A small protein surface that mixes charged side chains with a few nonpolar ones poses an awkward problem: a binder has to cover the greasy spots without burying a charge or a polar group unpartnered. Here the surface belongs to biotrophy-associated secreted protein 4 from Pyricularia, and the binder is an antibody Fv.

Target sequence: MQLSFSAIAILLAFAVNHATADSHQNLVCVRTYPDNNSAENLEATRCACDWLKKNGKCDDCTIWENRLCHSDAKSLDGNEFEDACVRKCPNLGATGSSIPPA

Starting Fv: VH: EVQLVQSGAEVKKPGESLRISCKGSGYDFTDYIITWVRQMPGKGLEWMGRIVPKYSLINYSPSFQGHVTISADKSISTAYLQWSSLKASDTAMYYCARIDLYSDPFADYWGQGTLVTVSS VL: DIQMTQSPSSLSASVGDRVTITCRASQSIDDFLNWYQQKPGKAPKLLIYAADTLQSGVPSRFSGSGSGTDFTLTISSLQPEDFATYYCQQVYNPENYTFGQGTKVEIK

The predicted pose of the binder on its target:
Amino acid sequence: MQLSFSAIAILLAFAVNHATADSHQNLVCVRTYPDNNSAENLEATRCACDWLKKNGKCDDCTIWENRLCHSDAKSLDGNEFEDACVRKCPNLGATGSSIPPA
Amino acid sequence: EVQLVQSGAEVKKPGESLRISCKGSGYDFTDYIITWVRQMPGKGLEWMGRIVPKYSLINYSPSFQGHVTISADKSISTAYLQWSSLKASDTAMYYCARIDLYSDPFADYWGQGTLVTVSS
Amino acid sequence: DIQMTQSPSSLSASVGDRVTITCRASQSIDDFLNWYQQKPGKAPKLLIYAADTLQSGVPSRFSGSGSGTDFTLTISSLQPEDFATYYCQQVYNPENYTFGQGTKVEIK
Repeated sequence: MQLSFSAIAILLAFAVNHATADSHQNLVCVRTYPDNNSAENLEATRCACDWLKKNGKCDDCTIWENRLCHSDAKSLDGNEFEDACVRKCPNLGATGSSIPPA
Repeated sequence: EVQLVQSGAEVKKPGESLRISCKGSGYDFTDYIITWVRQMPGKGLEWMGRIVPKYSLINYSPSFQGHVTISADKSISTAYLQWSSLKASDTAMYYCARIDLYSDPFADYWGQGTLVTVSS
Repeated sequence: DIQMTQSPSSLSASVGDRVTITCRASQSIDDFLNWYQQKPGKAPKLLIYAADTLQSGVPSRFSGSGSGTDFTLTISSLQPEDFATYYCQQVYNPENYTFGQGTKVEIK
């Protein structure tokens, strides 16, 4: 194998840089416009939250404050939630996700 | 069996109001989006707008904003398209179609169409 | 607004021909593009979604390709039932799912 220590280091960097498979208590879907302004997207948040719960990805997820997806158990995976915003609920205009302000 | 059944053809005069309907059956209406599409005689398809009944979210094409109203009644699985004042240029075939709220955006089932004729 | 431009507006072809229809978006729409077929007096029928995914029950002679701004529908061997009008539709912006103007495929 020509893949030397450099290739191994690259693989380790990718493994360590698992972008944050961070667990969250609170997430929202957002829409970022071409001018870089962003807005929370409640309908996409509801849909993503519902999808994750229905599909066994977040058993305790529910909508709080008529605004955000909440998990007491901190079971919201940031990557899975963003995927749900954009790809599982693609009809509601979200372009990403964010941690909502306290 | 999934069906979208639209109300019957209409013959109207300019300035009259009209509401046409699209009734879904054989599926959970609130898991879907209803879109409306216009086709003028001999012309192509034009997207008019959509409603997400589960969330009461409505979007209109800029060409139709302020001219038509889209609504739905979840209790009878029915979407509506209405005009408060028809124009002769509203003469067209109108289709409704459904899009799964939870999947890629495509219209898998279409209504049979409602022909609206507006003439003096 | 995302404008969708189809080419050609019409074409004539014989049974067995390979037919290619193109669709260009005024901005990138990733793979958020559908293709529909419509025969006279009928509602449109979905052929392809997500640029290249064939809808269930659609013959394999239909295929889609492209991403970003340039998209192609191909019919590898045209059949008598394929004489129809074909529409692309962008579904990138859920506030306005615009159609292309259509391509009429006629018998030569």

Residues are numbered sequentially along each chain. All structures and effects described here come from computed models of the interface, not from measurement. Each round is compared with the parent sequence, the best design up to that point.

## Round 1: heavy-chain 54 and 55

Heavy-chain Lys54 goes to Phe and Tyr55 to Trp, both in CDR-H2. The starting Fv has no reliable pose, so neither has contacts we can assign. The pair may render the binder less potent, by prediction, and is dropped. The variant is no more clearly docked, leaving no structural explanation.

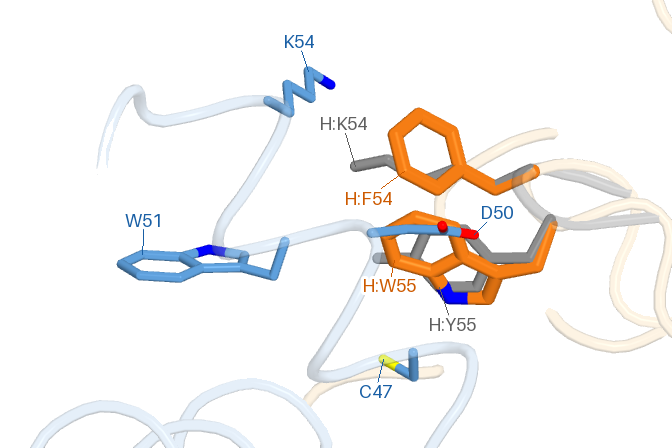
Heavy-chain Lys54 to Phe and Tyr55 to Trp, with the old binder overlaid on the new pose near target Cys47, Asp50, Trp51 and Lys54; old side chains are gray, new ones orange and target residues blue. Here and below, any dashes link polar atoms that lie close in one sampled model; only those that persist from model to model count as bonds in the text.

## Round 2: light-chain 94

Light-chain Pro94, in CDR-L3 and likewise without assignable contacts, goes to Leu. Modelled with the target, this variant seems a stronger binder and becomes the parent sequence. A credible pose appears, with Leu94 grazing the target loop at Asn91, Leu92 and Gly93. The contact is light, so releasing proline's backbone constraint may matter too.

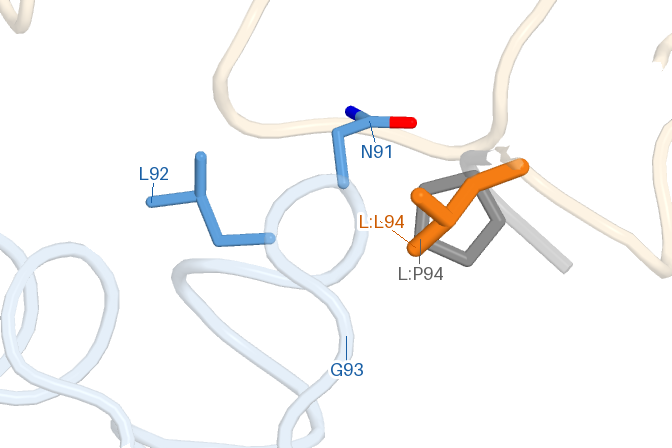
Light-chain Pro94 to Leu, with target Asn91, Leu92 and Gly93.

## Round 3: heavy-chain 52

Heavy-chain Val52, which rests against target Leu92, goes to Leu. Predicted affinity falls far below that of the parent sequence. The model no longer settles on a pose, perhaps because the longer side chain crowds a spot that valine already fills.

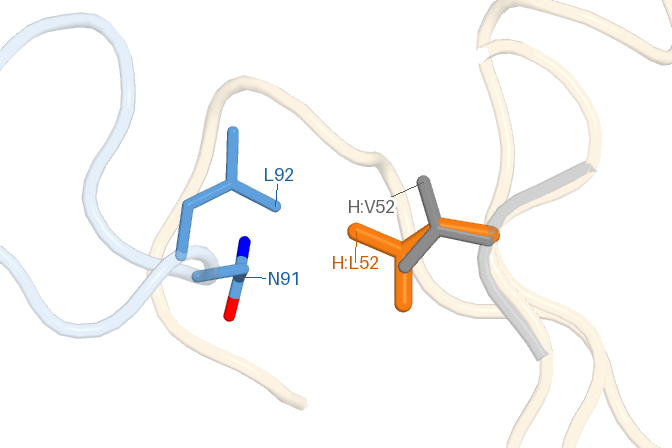
Heavy-chain Val52 to Leu, overlaid on the earlier pose beside target Asn91 and Leu92.

## Round 4: heavy-chain 102, light-chain 94

Heavy-chain Tyr102, in CDR-H3 against target Cys47, goes to Lys, while light-chain Leu94, brushing the target loop, goes to Ile. These mutations are predicted to make the binder much less potent. No dependable pose remains. Replacing a packed ring with a charge could be costly, but the two effects cannot be separated.

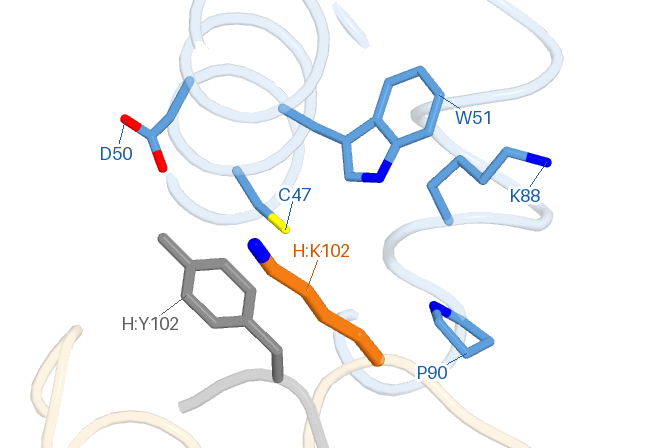
Heavy-chain Tyr102 to Lys, with target Cys47, Asp50, Trp51, Lys88 and Pro90.

## Round 5: heavy-chain 55

Heavy-chain Tyr55 goes to Asp. The tyrosine lies against target Glu43, Arg46, Cys47 and Leu92 and hydrogen-bonds to the Cys47 backbone. In the model, the variant looks a far weaker binder. Docking becomes uncertain, probably because a short carboxylate cannot replace that broad packing and brings negative charge toward Glu43.

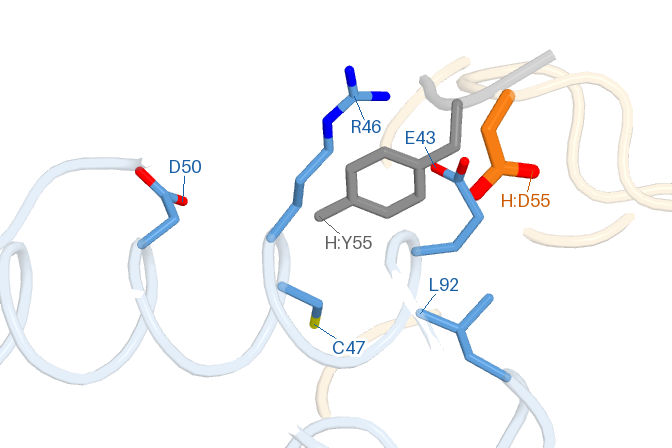
Heavy-chain Tyr55 to Asp, with target Glu43, Arg46, Cys47, Asp50 and Leu92.

## Round 6: heavy-chain 55, light-chain 95

The same heavy-chain Tyr55 goes to Val, and light-chain Glu95, salt-bridged to target Arg31, goes to Leu. Computed affinity declines steeply. The pose is lost again. Valine lacks tyrosine's reach and leucine cannot pair with arginine, so either could be responsible.

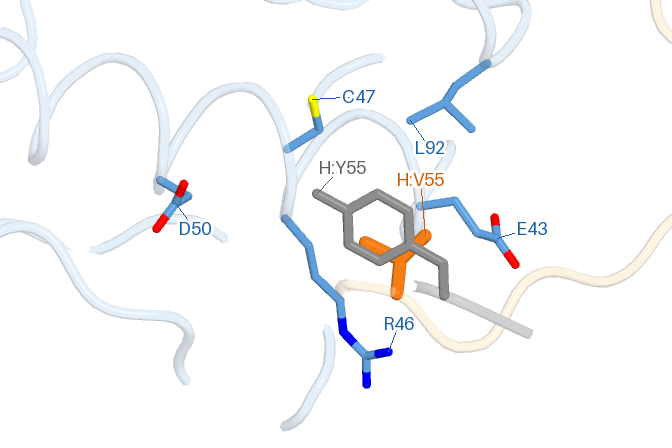
Heavy-chain Tyr55 to Val, with target Glu43, Arg46, Cys47, Asp50 and Leu92.

## Round 7: heavy-chain 53 and 54

Heavy-chain Pro53, which has no consistent target contact, goes to Asp. Heavy-chain Lys54, which sits close to the target's own Lys54, goes to Thr. Together they are predicted to render the binder far more potent, and both enter the parent sequence.

The pose shifts: heavy-chain Thr54 and Tyr55 each make a backbone hydrogen bond with target Arg46, and Tyr55 also bonds to target Asp50. Relief of lysine-lysine repulsion plausibly lets CDR-H2 settle against the helix. Asp53 makes no steady contact but could reshape the loop, so the credit belongs to the pair.

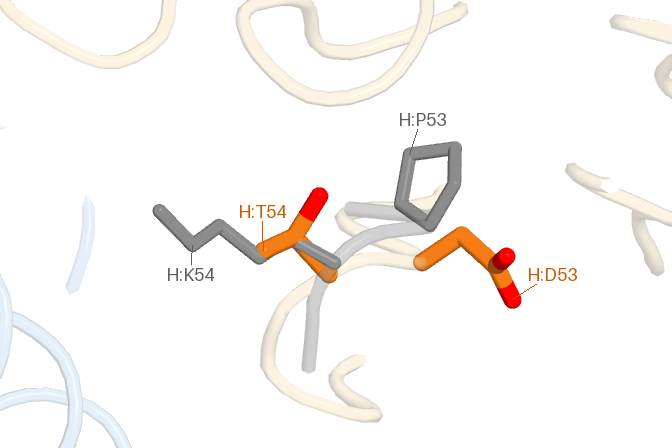
Heavy-chain Pro53 to Asp and Lys54 to Thr, with the old binder overlaid on the new pose and no target residue near enough to draw.

## Round 8: heavy-chain 102 and 103

Heavy-chain Tyr102, on target Cys47, goes to Lys, and Ser103, which has a backbone hydrogen bond with target Asn91, goes to Gln. The modelled variant appears a much weaker binder. It has no convincing pose. Lys102 is shared with round 4 and falls under suspicion, though neither round isolates it.

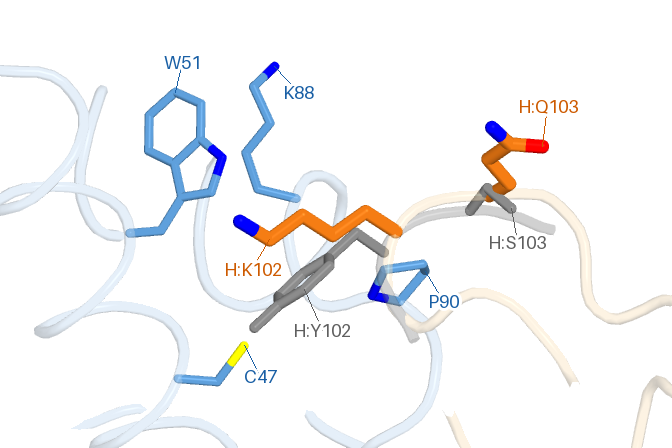
Heavy-chain Tyr102 to Lys and Ser103 to Gln, overlaid on the earlier pose near target Cys47, Trp51, Lys88 and Pro90.

## Round 9: light-chain 32 and 94

Light-chain Phe32, in CDR-L1 with no lasting target contact, goes to Lys, and Leu94, packed against target Asn91, returns to Pro. Predicted affinity is about unchanged, so the parent sequence stays. Lys32 finds no partner and Pro94 still meets Asn91. Heavy-chain Pro105 gains packing on Asn91, while heavy-chain Tyr55 loses target Leu92. The mutations could be neutral or could cancel.

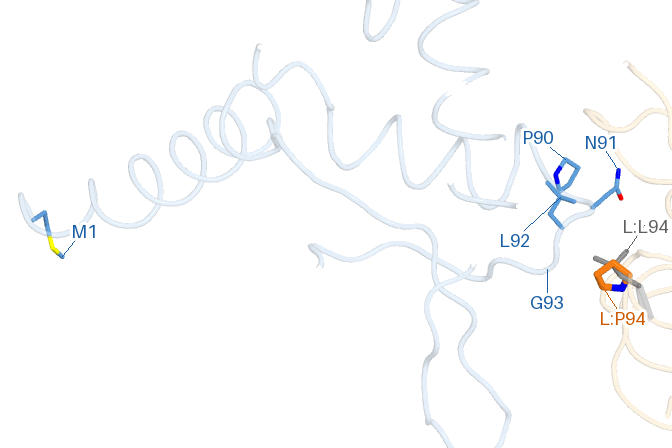
Light-chain Leu94 to Pro, with target Pro90, Asn91, Leu92 and Gly93.

## Round 10: heavy-chain 52, light-chain 94

Heavy-chain Val52, against target Leu92, goes to Leu, and light-chain Leu94, against target Asn91, goes to Pro. The prediction is a less potent binder. Both new residues only skim the target loop. Heavy-chain Asp31 gains a salt bridge to target Lys54 and CDR-H3 gains some packing, but the backbone hydrogen bonds of heavy-chain Thr54 and Leu101 disappear. As in round 3, leucine may fit position 52 poorly, although Pro94 could contribute.

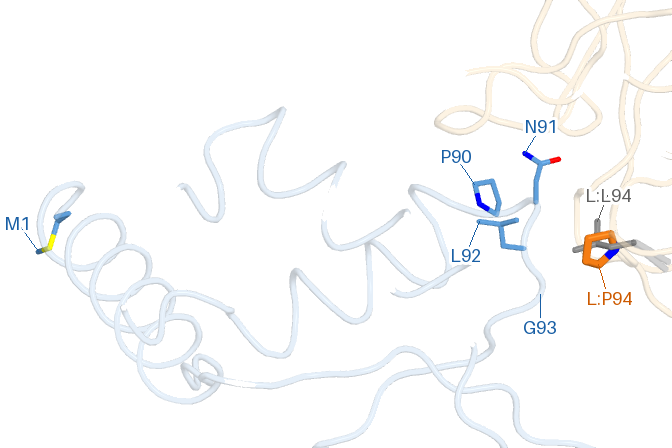
Light-chain Leu94 to Pro, with target Pro90, Asn91, Leu92 and Gly93.

## Round 11: heavy-chain 55 and 102

Heavy-chain Tyr55 goes to Arg and Tyr102 to Phe. The first spans target Glu43, Arg46, Cys47, Asp50 and Leu92, with hydrogen bonds to Arg46 and Asp50; the second rests on Cys47. This variant seems a far weaker binder in the model. No reliable pose survives. Arginine in place of a ring beside Arg46 is the more drastic change, but Phe102 is never tested alone.

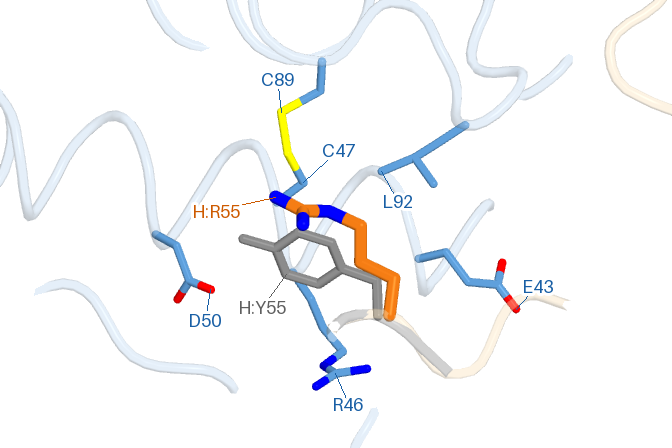
Heavy-chain Tyr55 to Arg, overlaid on the earlier pose among target Glu43, Arg46, Cys47, Asp50 and Leu92.

## Round 12: light-chain 32

Light-chain Phe32, still without a steady contact, goes to Lys on its own. Computed affinity improves, and Lys32 joins the parent sequence. It makes no steady contact either, so the contacts do not explain the gain. The result does suggest that Pro94 offset a benefit in round 9.

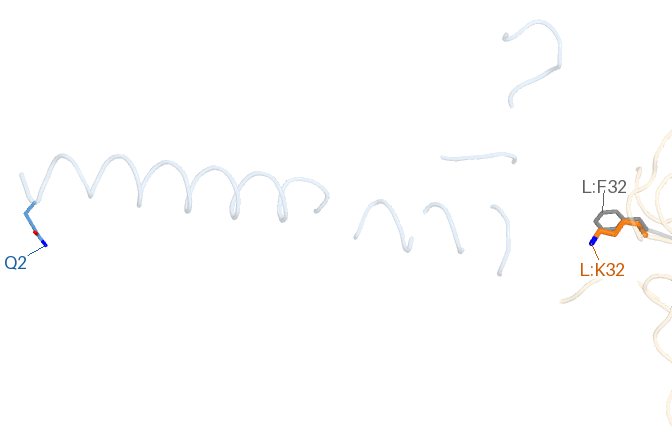
Light-chain Phe32 to Lys, with target Gln2.

## Round 13: heavy-chain 102

Heavy-chain Tyr102, packed against target Cys47, goes to Glu. This is expected to leave the binder much less potent. Glu102 only brushes target Cys47, Trp51, Lys88, Pro90 and Asn91. Heavy-chain Tyr55 picks up packing on target Glu43 but loses its hydrogen bonds to Arg46 and Asp50 and its packing on Asp50. The ring at 102 may therefore help seat CDR-H2 as well.

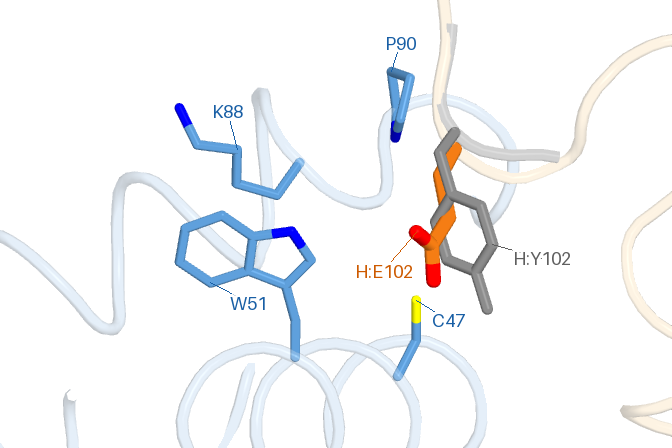
Heavy-chain Tyr102 to Glu, with target Cys47, Trp51, Lys88 and Pro90.

## Round 14: heavy-chain 105, light-chain 95

Heavy-chain Pro105, just touching target Asn91, goes to His, and light-chain Glu95, paired with target Arg31, goes to Tyr. The modelled complex points to a weaker binder. Yet His105 packs against Pro90 and Asn91 and hydrogen-bonds to the latter, while Tyr95 packs and hydrogen-bonds with Arg31. These gains may not repay the lost salt bridge and the departure of heavy-chain Leu57 from target Leu92.

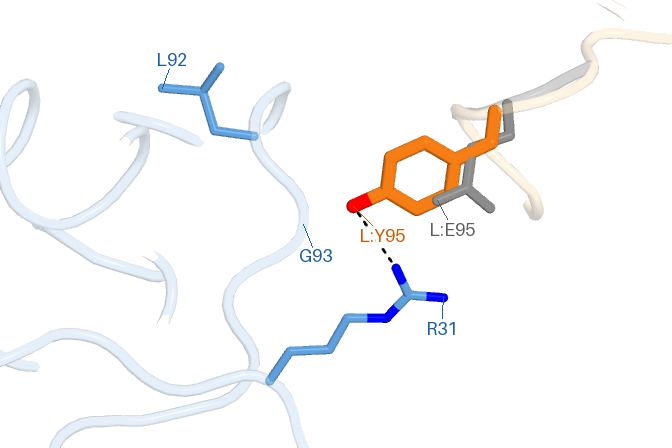
Light-chain Glu95 to Tyr, with target Arg31, Leu92 and Gly93.

## Round 15: heavy-chain 102

Heavy-chain Tyr102, on target Cys47, now goes to Asp. Predicted affinity drops sharply. The model cannot place the Fv with confidence. Like glutamate, aspartate presumably offers too little nonpolar surface, and the nearby target Lys88 does not appear to rescue either acid.

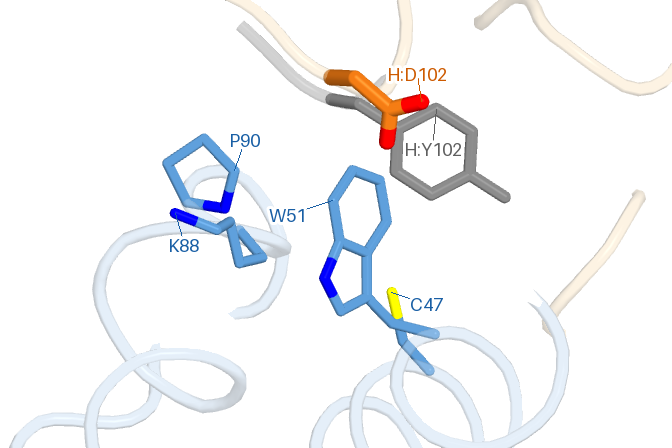
Heavy-chain Tyr102 to Asp, overlaid on the earlier pose near target Cys47, Trp51, Lys88 and Pro90.

## Round 16: heavy-chain 33 and 57

Heavy-chain Ile33, in CDR-H1 against target Asn91, goes to Val, and Leu57, against target Glu43 and Leu92, goes to Met. By prediction the binder is about equally potent, and the parent sequence is kept. Both replacements retain the same partners, suggesting some latitude for similar nonpolar side chains.

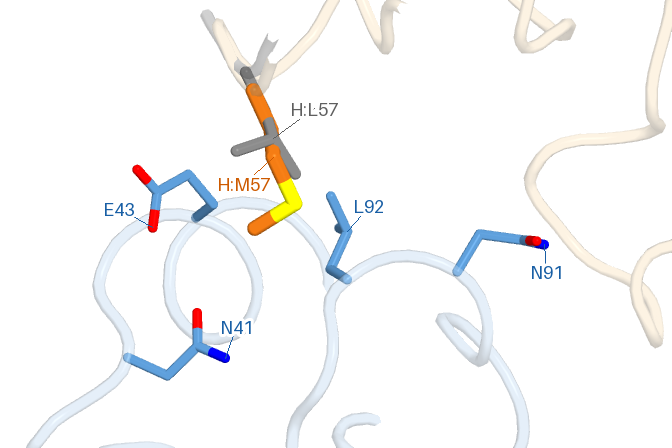
Heavy-chain Leu57 to Met, with target Asn41, Glu43, Asn91 and Leu92.

## Round 17: heavy-chain 102

Heavy-chain Tyr102 goes to Gly, removing the side chain that meets target Cys47. As modelled, this is a far weaker binder. The pose moves, leaving Gly102 in faint contact with target Arg87, Lys88, Pro90 and Asn91. Heavy-chain Tyr55 loses its packing on target Asp50, and heavy-chain Leu57 loses target Leu92. Since glycine adds no charge, the missing ring is the likeliest common cause with the two acids.

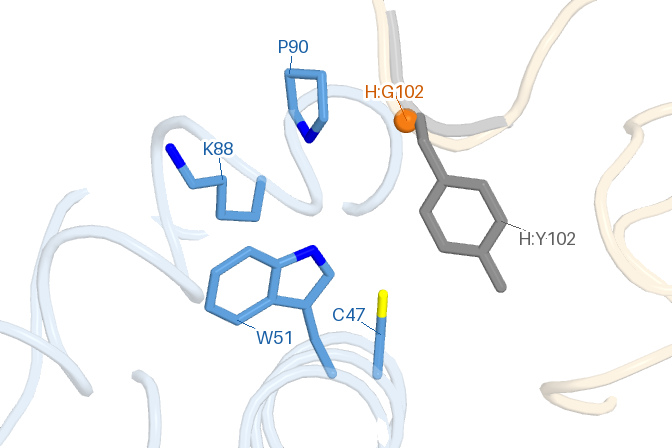
Heavy-chain Tyr102 to Gly, with target Cys47, Trp51, Lys88 and Pro90.

## Round 18: heavy-chain 101 and 103

Heavy-chain Leu101 goes to Ala and Ser103 to Tyr; both original residues make backbone hydrogen bonds with target Asn91. Computed affinity shows a large decline. No trustworthy pose remains. Such bonds depend on loop shape, which either size change could disturb.

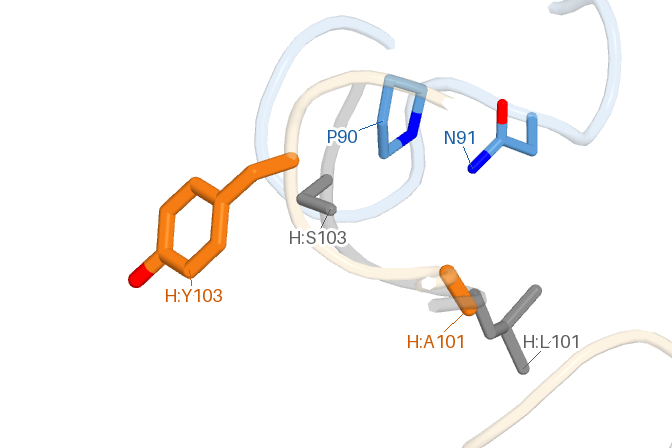
Heavy-chain Leu101 to Ala and Ser103 to Tyr, overlaid on the earlier pose beside target Pro90 and Asn91.

## What the target asks of a binder

The best design is that of round 12, carrying heavy-chain Pro53 to Asp and Lys54 to Thr with light-chain Phe32 to Lys and Pro94 to Leu. It has a confidently modelled interface and is predicted to bind far better than the starting Fv.

Final Fv: VH: EVQLVQSGAEVKKPGESLRISCKGSGYDFTDYIITWVRQMPGKGLEWMGRIVDTYSLINYSPSFQGHVTISADKSISTAYLQWSSLKASDTAMYYCARIDLYSDPFADYWGQGTLVTVSS VL: DIQMTQSPSSLSASVGDRVTITCRASQSIDDKLNWYQQKPGKAPKLLIYAADTLQSGVPSRFSGSGSGTDFTLTISSLQPEDFATYYCQQVYNLENYTFGQGTKVEIK

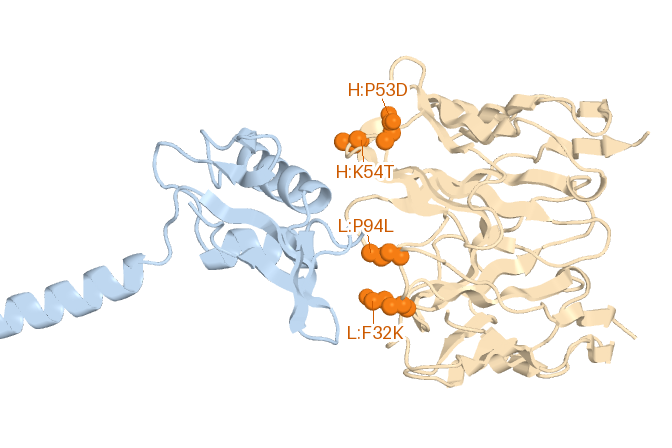
The final complex, with the target pale blue, the binder pale orange and side chains that differ from the start as orange spheres.

The predictions favor two aromatic anchors on the target helix: heavy-chain Tyr55 across Arg46, Cys47 and Asp50, reaching Leu92, and heavy-chain Tyr102 on Cys47. Beside them, they favor the heavy-chain Asp53 and Thr54 pair over proline and lysine.

In the target loop, Asn91 takes hydrogen bonds from heavy-chain Arg50 and the backbone of heavy-chain Asp100, Leu101 and Ser103, with heavy-chain Ile33 packed alongside. Target Leu92 suits modest nonpolar side chains: heavy-chain Val52, leucine or perhaps methionine at heavy-chain 57, and light-chain Leu94. The models also favor keeping light-chain Glu95 opposite target Arg31 and, for reasons unclear, lysine at light-chain 32.

They argue against small or charged replacements for either tyrosine, extra bulk at heavy-chain 52, a positive charge facing target Lys54, and changes likely to distort CDR-H3 around Asn91.